User: The target is a DUF3805 domain-containing protein from Streptococcus.

Target sequence: MQQIGKEGYGYLYVPDNWLPFTDLDGSDTYQYTREGYNIVTLYSYTKEDLAVEKIDQLAVKNAATSYYYGMESSNIYENLTASMSEVAGREAYQVYGTVKSDGKILCAWFFKTEKNDKVYLVSLEGDKETLNQVLPYIEGTWTATK

Starting binder: MRLRARLRILIITIFNESEDGSLTRDEVYDKADEKRDRLGLSEDEFDELFDEVWRQIERHIEDGDEFPFSFNETEARSRRR

In silico complex, binder last:
Amino acid sequence: MQQIGKEGYGYLYVPDNWLPFTDLDGSDTYQYTREGYNIVTLYSYTKEDLAVEKIDQLAVKNAATSYYYGMESSNIYENLTASMSEVAGREAYQVYGTVKSDGKILCAWFFKTEKNDKVYLVSLEGDKETLNQVLPYIEGTWTATK
Amino acid sequence: MRLRARLRILIITIFNESEDGSLTRDEVYDKADEKRDRLGLSEDEFDELFDEVWRQIERHIEDGDEFPFSFNETEARSRRR
Repeated sequence: MQQIGKEGYGYLYVPDNWLPFTDLDGSDTYQYTREGYNIVTLYSYTKEDLAVEKIDQLAVKNAATSYYYGMESSNIYENLTASMSEVAGREAYQVYGTVKSDGKILCAWFFKTEKNDKVYLVSLEGDKETLNQVLPYIEGTWTATK
Repeated sequence: MRLRARLRILIITIFNESEDGSLTRDEVYDKADEKRDRLGLSEDEFDELFDEVWRQIERHIEDGDEFPFSFNETEARSRRR
């Protein structure tokens, strides 16, 4: 197991055979992959990014809702679900869907810490078997700092 | 681009902070435009992006959809205006 992450986006553990990944559009997200198909992504929004006065659970919910509507409007996904979950003991808003054409899973979690400084995003995409292997690490090892 | 997601979050926030939840498109536009500088958008960029994002979400606003929900259940229901 190796710890991956970036200051400001958080950290978590993944298997040693996952490698750094940058998608084709050069986004400033932070990603690791297994074989280009299974991808973990870390990101965060500051209150400045969101144009809000404070980061509270409503801000987290709104970010998750936006993500859901983005998935829906793309028309790529089916079985879209918005539900409550946990990441490292923290209440999280979960968005889930599967790609219509091949069943690739996308699952994303939105949550905050007690610092109320950011909305954190962790997402996981790929095949069910591989994602089930890393899910306990997503849920159990996330931290804001190294 | 992250700007679309940021604007969509802002619009959702405007609705969820409103007391009656019954804002018109023009009212939402005006409130979101007050924050345009924070998003780093010119007026023309903002207008284009707002129209795109509004089309993505206006049905959910009209229907009063709330987190959590299932997309499949929403698709199964026939909704008019």

Advisor: All structures and binding effects described here are computed predictions, not measurements.

User: The first round is Asn16→Ser/Arg77→Tyr. Binder Asn16, in helix 1, touches target Leu58 and hydrogen-bonds to Asn62; loop residue Arg77 has no lasting contact. Does the pair enhance binding?

Advisor: Yes, predicted binding improves, and this becomes the template. Ser16 keeps asparagine's contacts, while Tyr77 lies against target Tyr96, Ile105, Cys107 and Leu135 and hydrogen-bonds to Asn132. That largely nonpolar patch probably suits a ring, though the pairing prevents crediting either mutation alone.

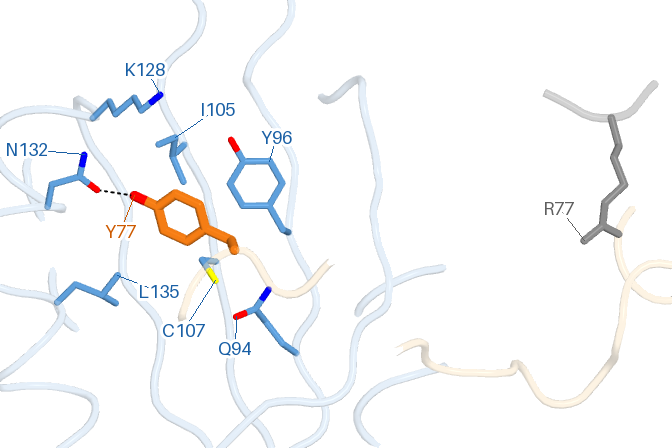
Binder Arg77→Tyr near target Tyr96, Cys107, Asn132 and Leu135, with the old side chain gray, the new one orange and target residues blue. Dashes in these pictures mark polar contacts in a single prediction; the text goes by what most predictions agree on, which may be fewer bonds.

User: Take Phe69→Asn/Phe71→Lys, in the binder's loop. Phe69 rests on target Thr65, Tyr68, Tyr69 and Ala82; Phe71 on Lys61, Ala64, Ala82, Ser83, Met84 and Tyr93. Weaker or stronger?

Advisor: Weaker, by prediction. Asn69 only grazes Ala82, Lys71 loses steady contact, and the binder shifts. Polar side chains probably cannot replace the rings' nonpolar packing.

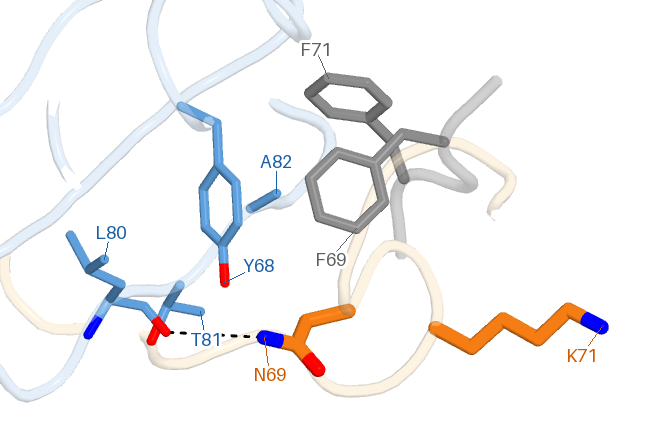
Binder Phe69→Asn/Phe71→Lys, with target Tyr68, Leu80, Thr81 and Ala82.

User: Binder Ile12, in helix 1, sits against target Asn62, Thr65, Ser66 and Tyr69. Does Ile12→Val give better affinity?

Advisor: No, predicted affinity is poorer. Valine touches the same residues, but backbone hydrogen bonds elsewhere disappear. Being a carbon smaller, it may seat the helix less snugly.

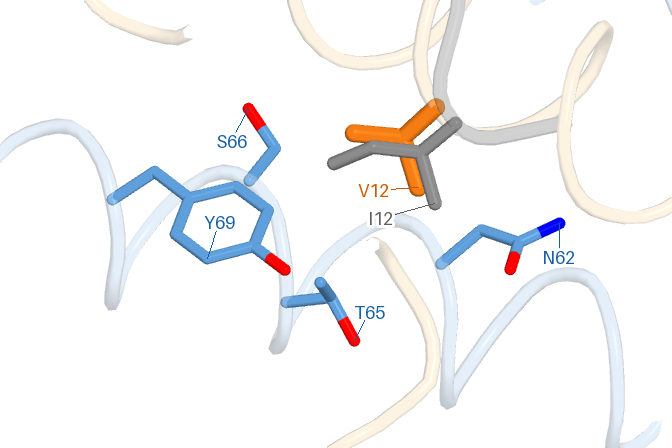
Binder Ile12→Val beside target Asn62, Thr65, Ser66 and Tyr69.

User: Binder Arg2, in helix 1, forms a salt bridge with target Asp28, and Tyr77 covers the Tyr96 patch. True or false: Arg2→Lys/Tyr77→Ile changes binding very little.

Advisor: True, as modelled, and the template stays. Lys2 has no stable partner, Ile77 keeps only Tyr96, and binder Arg6 gains a hydrogen bond to target Tyr43. The contacts do not readily explain why these losses cost so little.

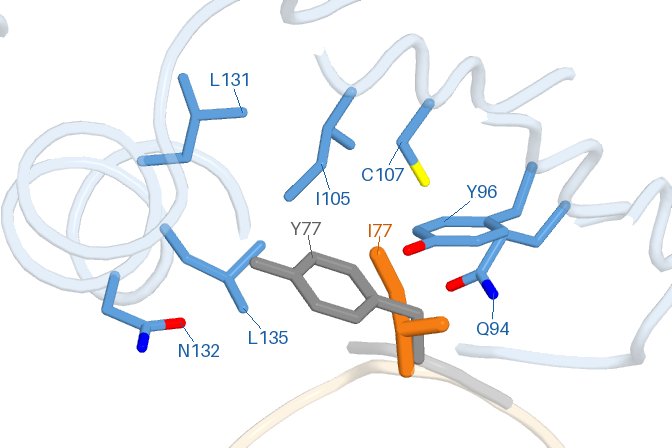
Binder Tyr77→Ile near target Tyr96, Ile105, Cys107 and Leu135.

User: Binder Thr13, in helix 1, hydrogen-bonds to target Asn62. Would Thr13→Tyr be a step backward?

Advisor: Yes, predicted binding worsens. Tyrosine reaches target Val52 and Leu58 but gives up the hydrogen bond, suggesting that a small polar group matters more here than extra packing.

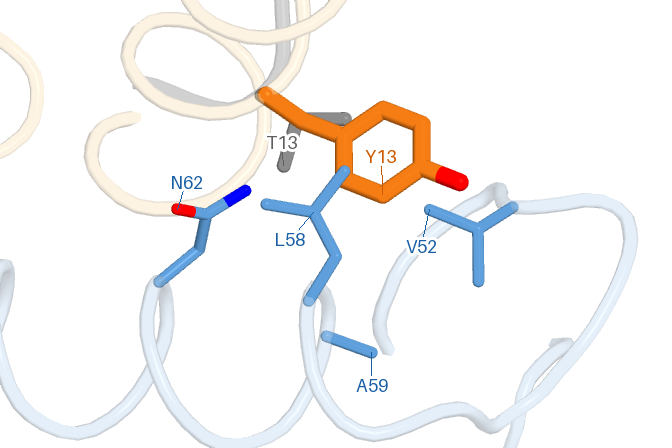
Binder Thr13→Tyr with target Val52, Leu58, Ala59 and Asn62.

User: Binder Phe71 nestles between the target's Ala64 helix and Met84 strand. Does Phe71→Leu enhance binding?

Advisor: No, it is predicted to reduce binding. Leucine retains only Met84, and neighboring loop contacts rearrange. Hydrophobicity alone seems insufficient to replace the broad ring.

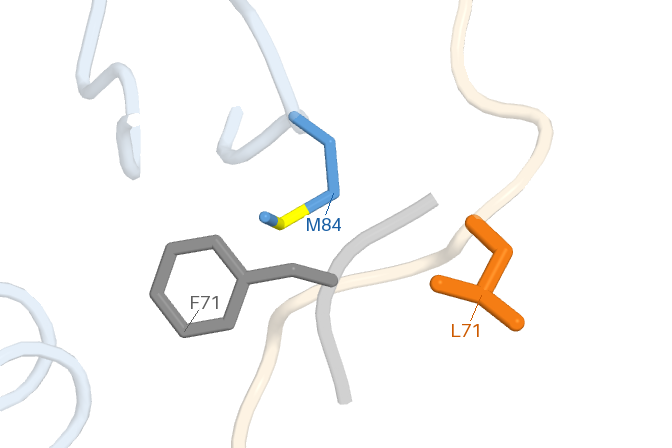
Binder Phe71→Leu beside target Met84.

User: Binder Arg8, in helix 1, hydrogen-bonds to target Ser66 and leans on it and Tyr69. Would Arg8→Met bind weaker or stronger?

Advisor: Stronger, the predictions say, making it the new template. Methionine keeps the packing without the hydrogen bonds, while binder Gln56 gains a bond to target Tyr69's backbone. A flexible, uncharged chain may suit this spot beside an aromatic ring.

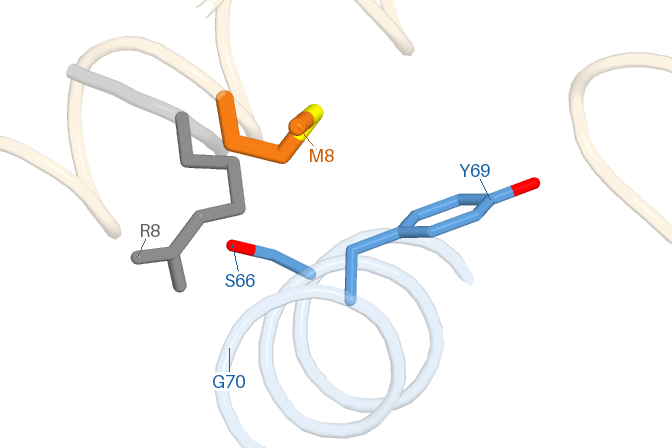
Binder Arg8→Met with target Ser66, Tyr69 and Gly70.

User: Binder Glu75, in the loop, makes a backbone hydrogen bond to target Ser83. Does Glu75→Arg give better affinity?

Advisor: No, predicted affinity is far poorer, and the variant cannot be placed reliably on the target. Arginine could make the same backbone bond, so that contact leaves the result unexplained.

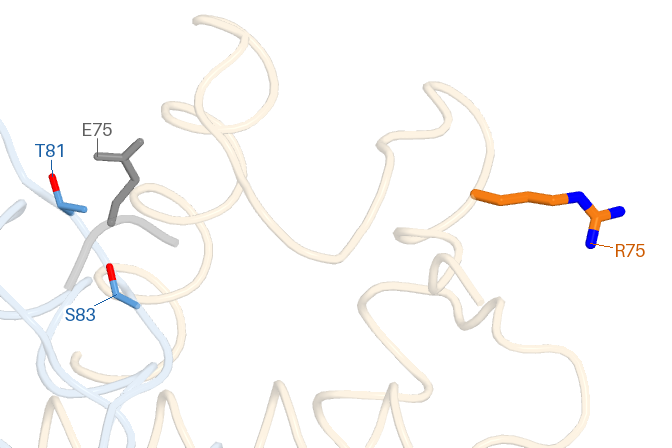
Binder Glu75→Arg laid onto the template's pose, near target Thr81 and Ser83.

User: Binder Ile9, in helix 1, contacts target Asn62, Ala63 and Ser66. True or false: Ile9→Leu changes binding very little.

Advisor: False; predicted binding deteriorates sharply, with no dependable binding arrangement. Leucine matches isoleucine in size but branches differently, so shape may matter here.

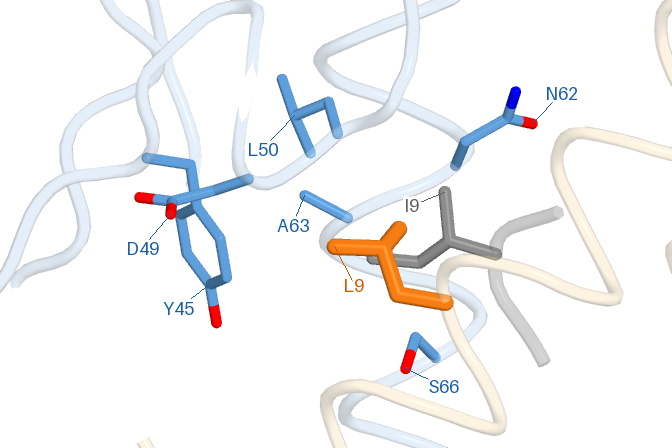
Binder Ile9→Leu near target Leu50, Asn62, Ala63 and Ser66.

User: Met1, at the binder's tip, touches target Tyr45 and Leu50. Would Met1→Ile be a step backward?

Advisor: No, in the predictions it is more like standing still, so Met1 stays. Ile1 makes no lasting contact, but binder Ile9 picks up both target residues, perhaps compensating.

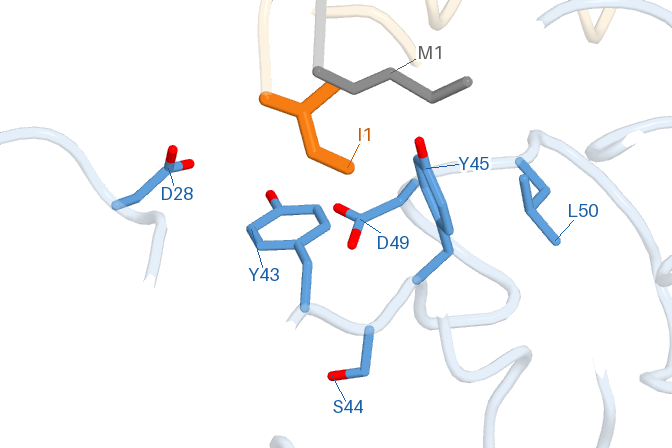
Binder Met1→Ile near target Tyr45, Asp49 and Leu50.

User: Binder Phe69 lies against target Thr65, Tyr68, Tyr69 and Ala82, and its backbone hydrogen-bonds to Tyr69. Does Phe69→Ala enhance binding?

Advisor: No, it greatly reduces predicted binding. Alanine keeps the bond and packing with target Tyr69 but loses the rest. A methyl group probably leaves the ring's space largely empty.

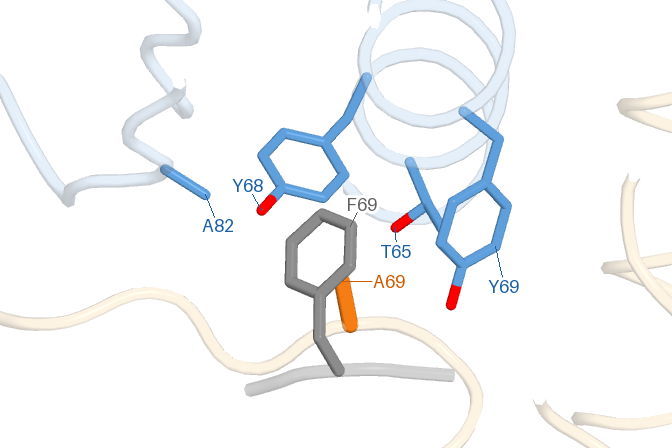
Binder Phe69→Ala with target Thr65, Tyr68, Tyr69 and Ala82.

User: Binder Tyr77 covers target Tyr96, Ile105, Cys107 and Leu135, and hydrogen-bonds to Gln94 and Asn132. Would Tyr77→Lys bind weaker or stronger?

Advisor: Much weaker, as modelled. Lysine finds no steady contact, like the original arginine. Since isoleucine was tolerated alongside Arg2→Lys, this patch seems to prefer nonpolar side chains to positive ones.

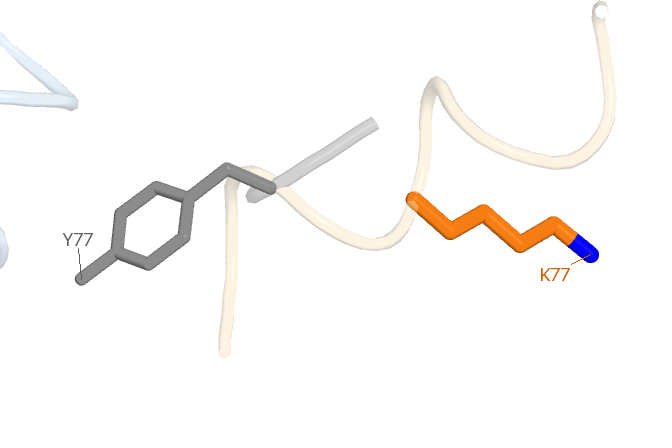
Binder Tyr77→Lys, with the old binder laid onto the new pose.

User: Binder Gln56, in helix 3, hydrogen-bonds to target Glu72 and the backbone of Tyr69. Does Gln56→Leu give better affinity?

Advisor: No, computed affinity is much poorer. Leucine touches target Tyr69 and Ser73, but its side chain cannot hydrogen-bond, which likely leaves those polar groups poorly matched.

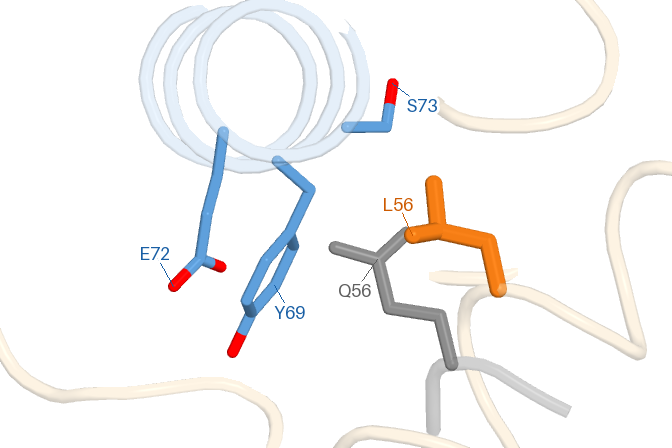
Binder Gln56→Leu beside target Tyr69, Glu72 and Ser73.

User: Back to binder Ile9, against target Asn62, Ala63 and Ser66. True or false: Ile9→Phe changes binding very little.

Advisor: False; predicted binding improves greatly, and this becomes the template. Phenylalanine keeps Asn62 and Ala63, lets go of Ser66, and reaches Leu50, Val52 and Ala59. Its longer, flat side chain apparently fills a hydrophobic hollow in a way neither isoleucine nor leucine can.

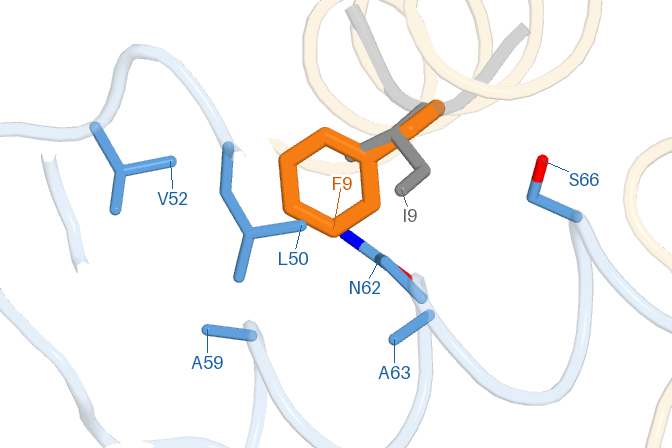
Binder Ile9→Phe among target Leu50, Val52, Ala59, Asn62 and Ala63.

User: Binder Phe69 still rests on target Thr65, Tyr68, Tyr69 and Ala82. Would Phe69→Trp be a step backward?

Advisor: Yes, predicted binding worsens severely, and no trustworthy placement emerges. The double ring may be too large for a site where alanine seemed too small.

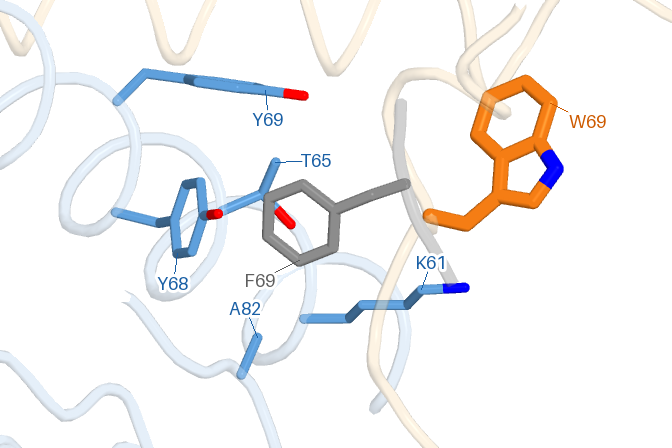
Binder Phe69→Trp near target Lys61, Thr65, Tyr68 and Tyr69.

User: Consider Glu66→Phe/Phe69→Val. Binder Glu66, also in the loop, just brushes target Tyr69, while Phe69 has those same partners. Does the pair enhance binding?

Advisor: No, predicted binding falls steeply. Phe66 also only brushes target Tyr69. Val69 keeps Thr65 and Tyr69 but loses Tyr68 and Ala82, and binder Asn72 loses contacts with the target strand. Valine is plausibly too small, although the mutations' effects cannot be separated.

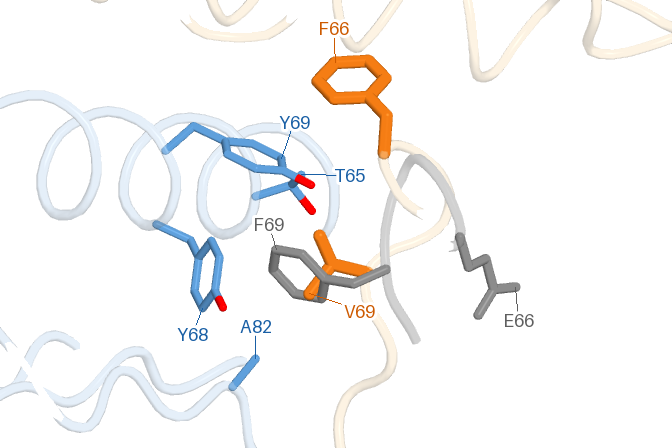
Binder Glu66→Phe/Phe69→Val, with target Thr65, Tyr68, Tyr69 and Ala82.

User: Which design comes out best?

Advisor: The template carrying Arg8→Met/Ile9→Phe/Asn16→Ser/Arg77→Tyr. It is predicted to bind far better than the starting design, with a confidently modelled interface.

Its sequence is: MRLRARLMFLIITIFSESEDGSLTRDEVYDKADEKRDRLGLSEDEFDELFDEVWRQIERHIEDGDEFPFSFNETEAYSRRR

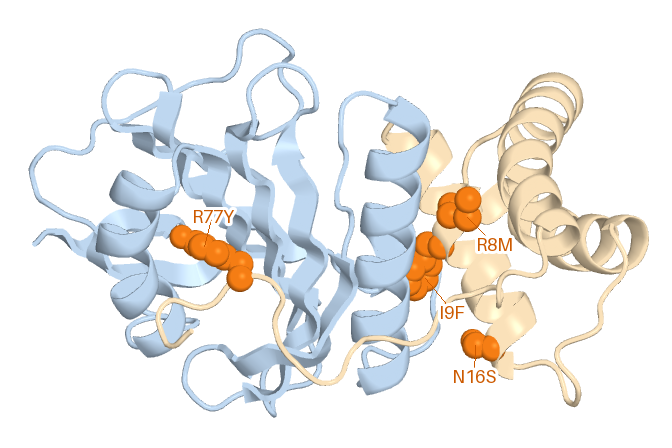
The final complex, with the target pale blue, the binder pale orange and side chains that differ from the start as orange spheres.

User: What does this target want from a binder?

Advisor: The predictions favor well-fitted nonpolar side chains supported by specific hydrogen bonds. In binder helix 1, they favor Phe9 in the hollow by target Leu50 and Val52, Met8 and Ile12 against target Ser66 and Tyr69, and small, polar Thr13 bonding to target Asn62. In helix 3, Gln56 suits target Glu72 and the Tyr69 backbone.

In the binder's loop, they favor phenylalanine at 69 and 71, and tyrosine, or possibly isoleucine, at 77. These flank Asn72, whose backbone pairs with the target strand at Ala82 and Met84.

They argue against shrinking binder positions 12, 69 or 71, enlarging 13 or 69, putting leucine at 9 or 56, and placing a positive charge at 75 or 77.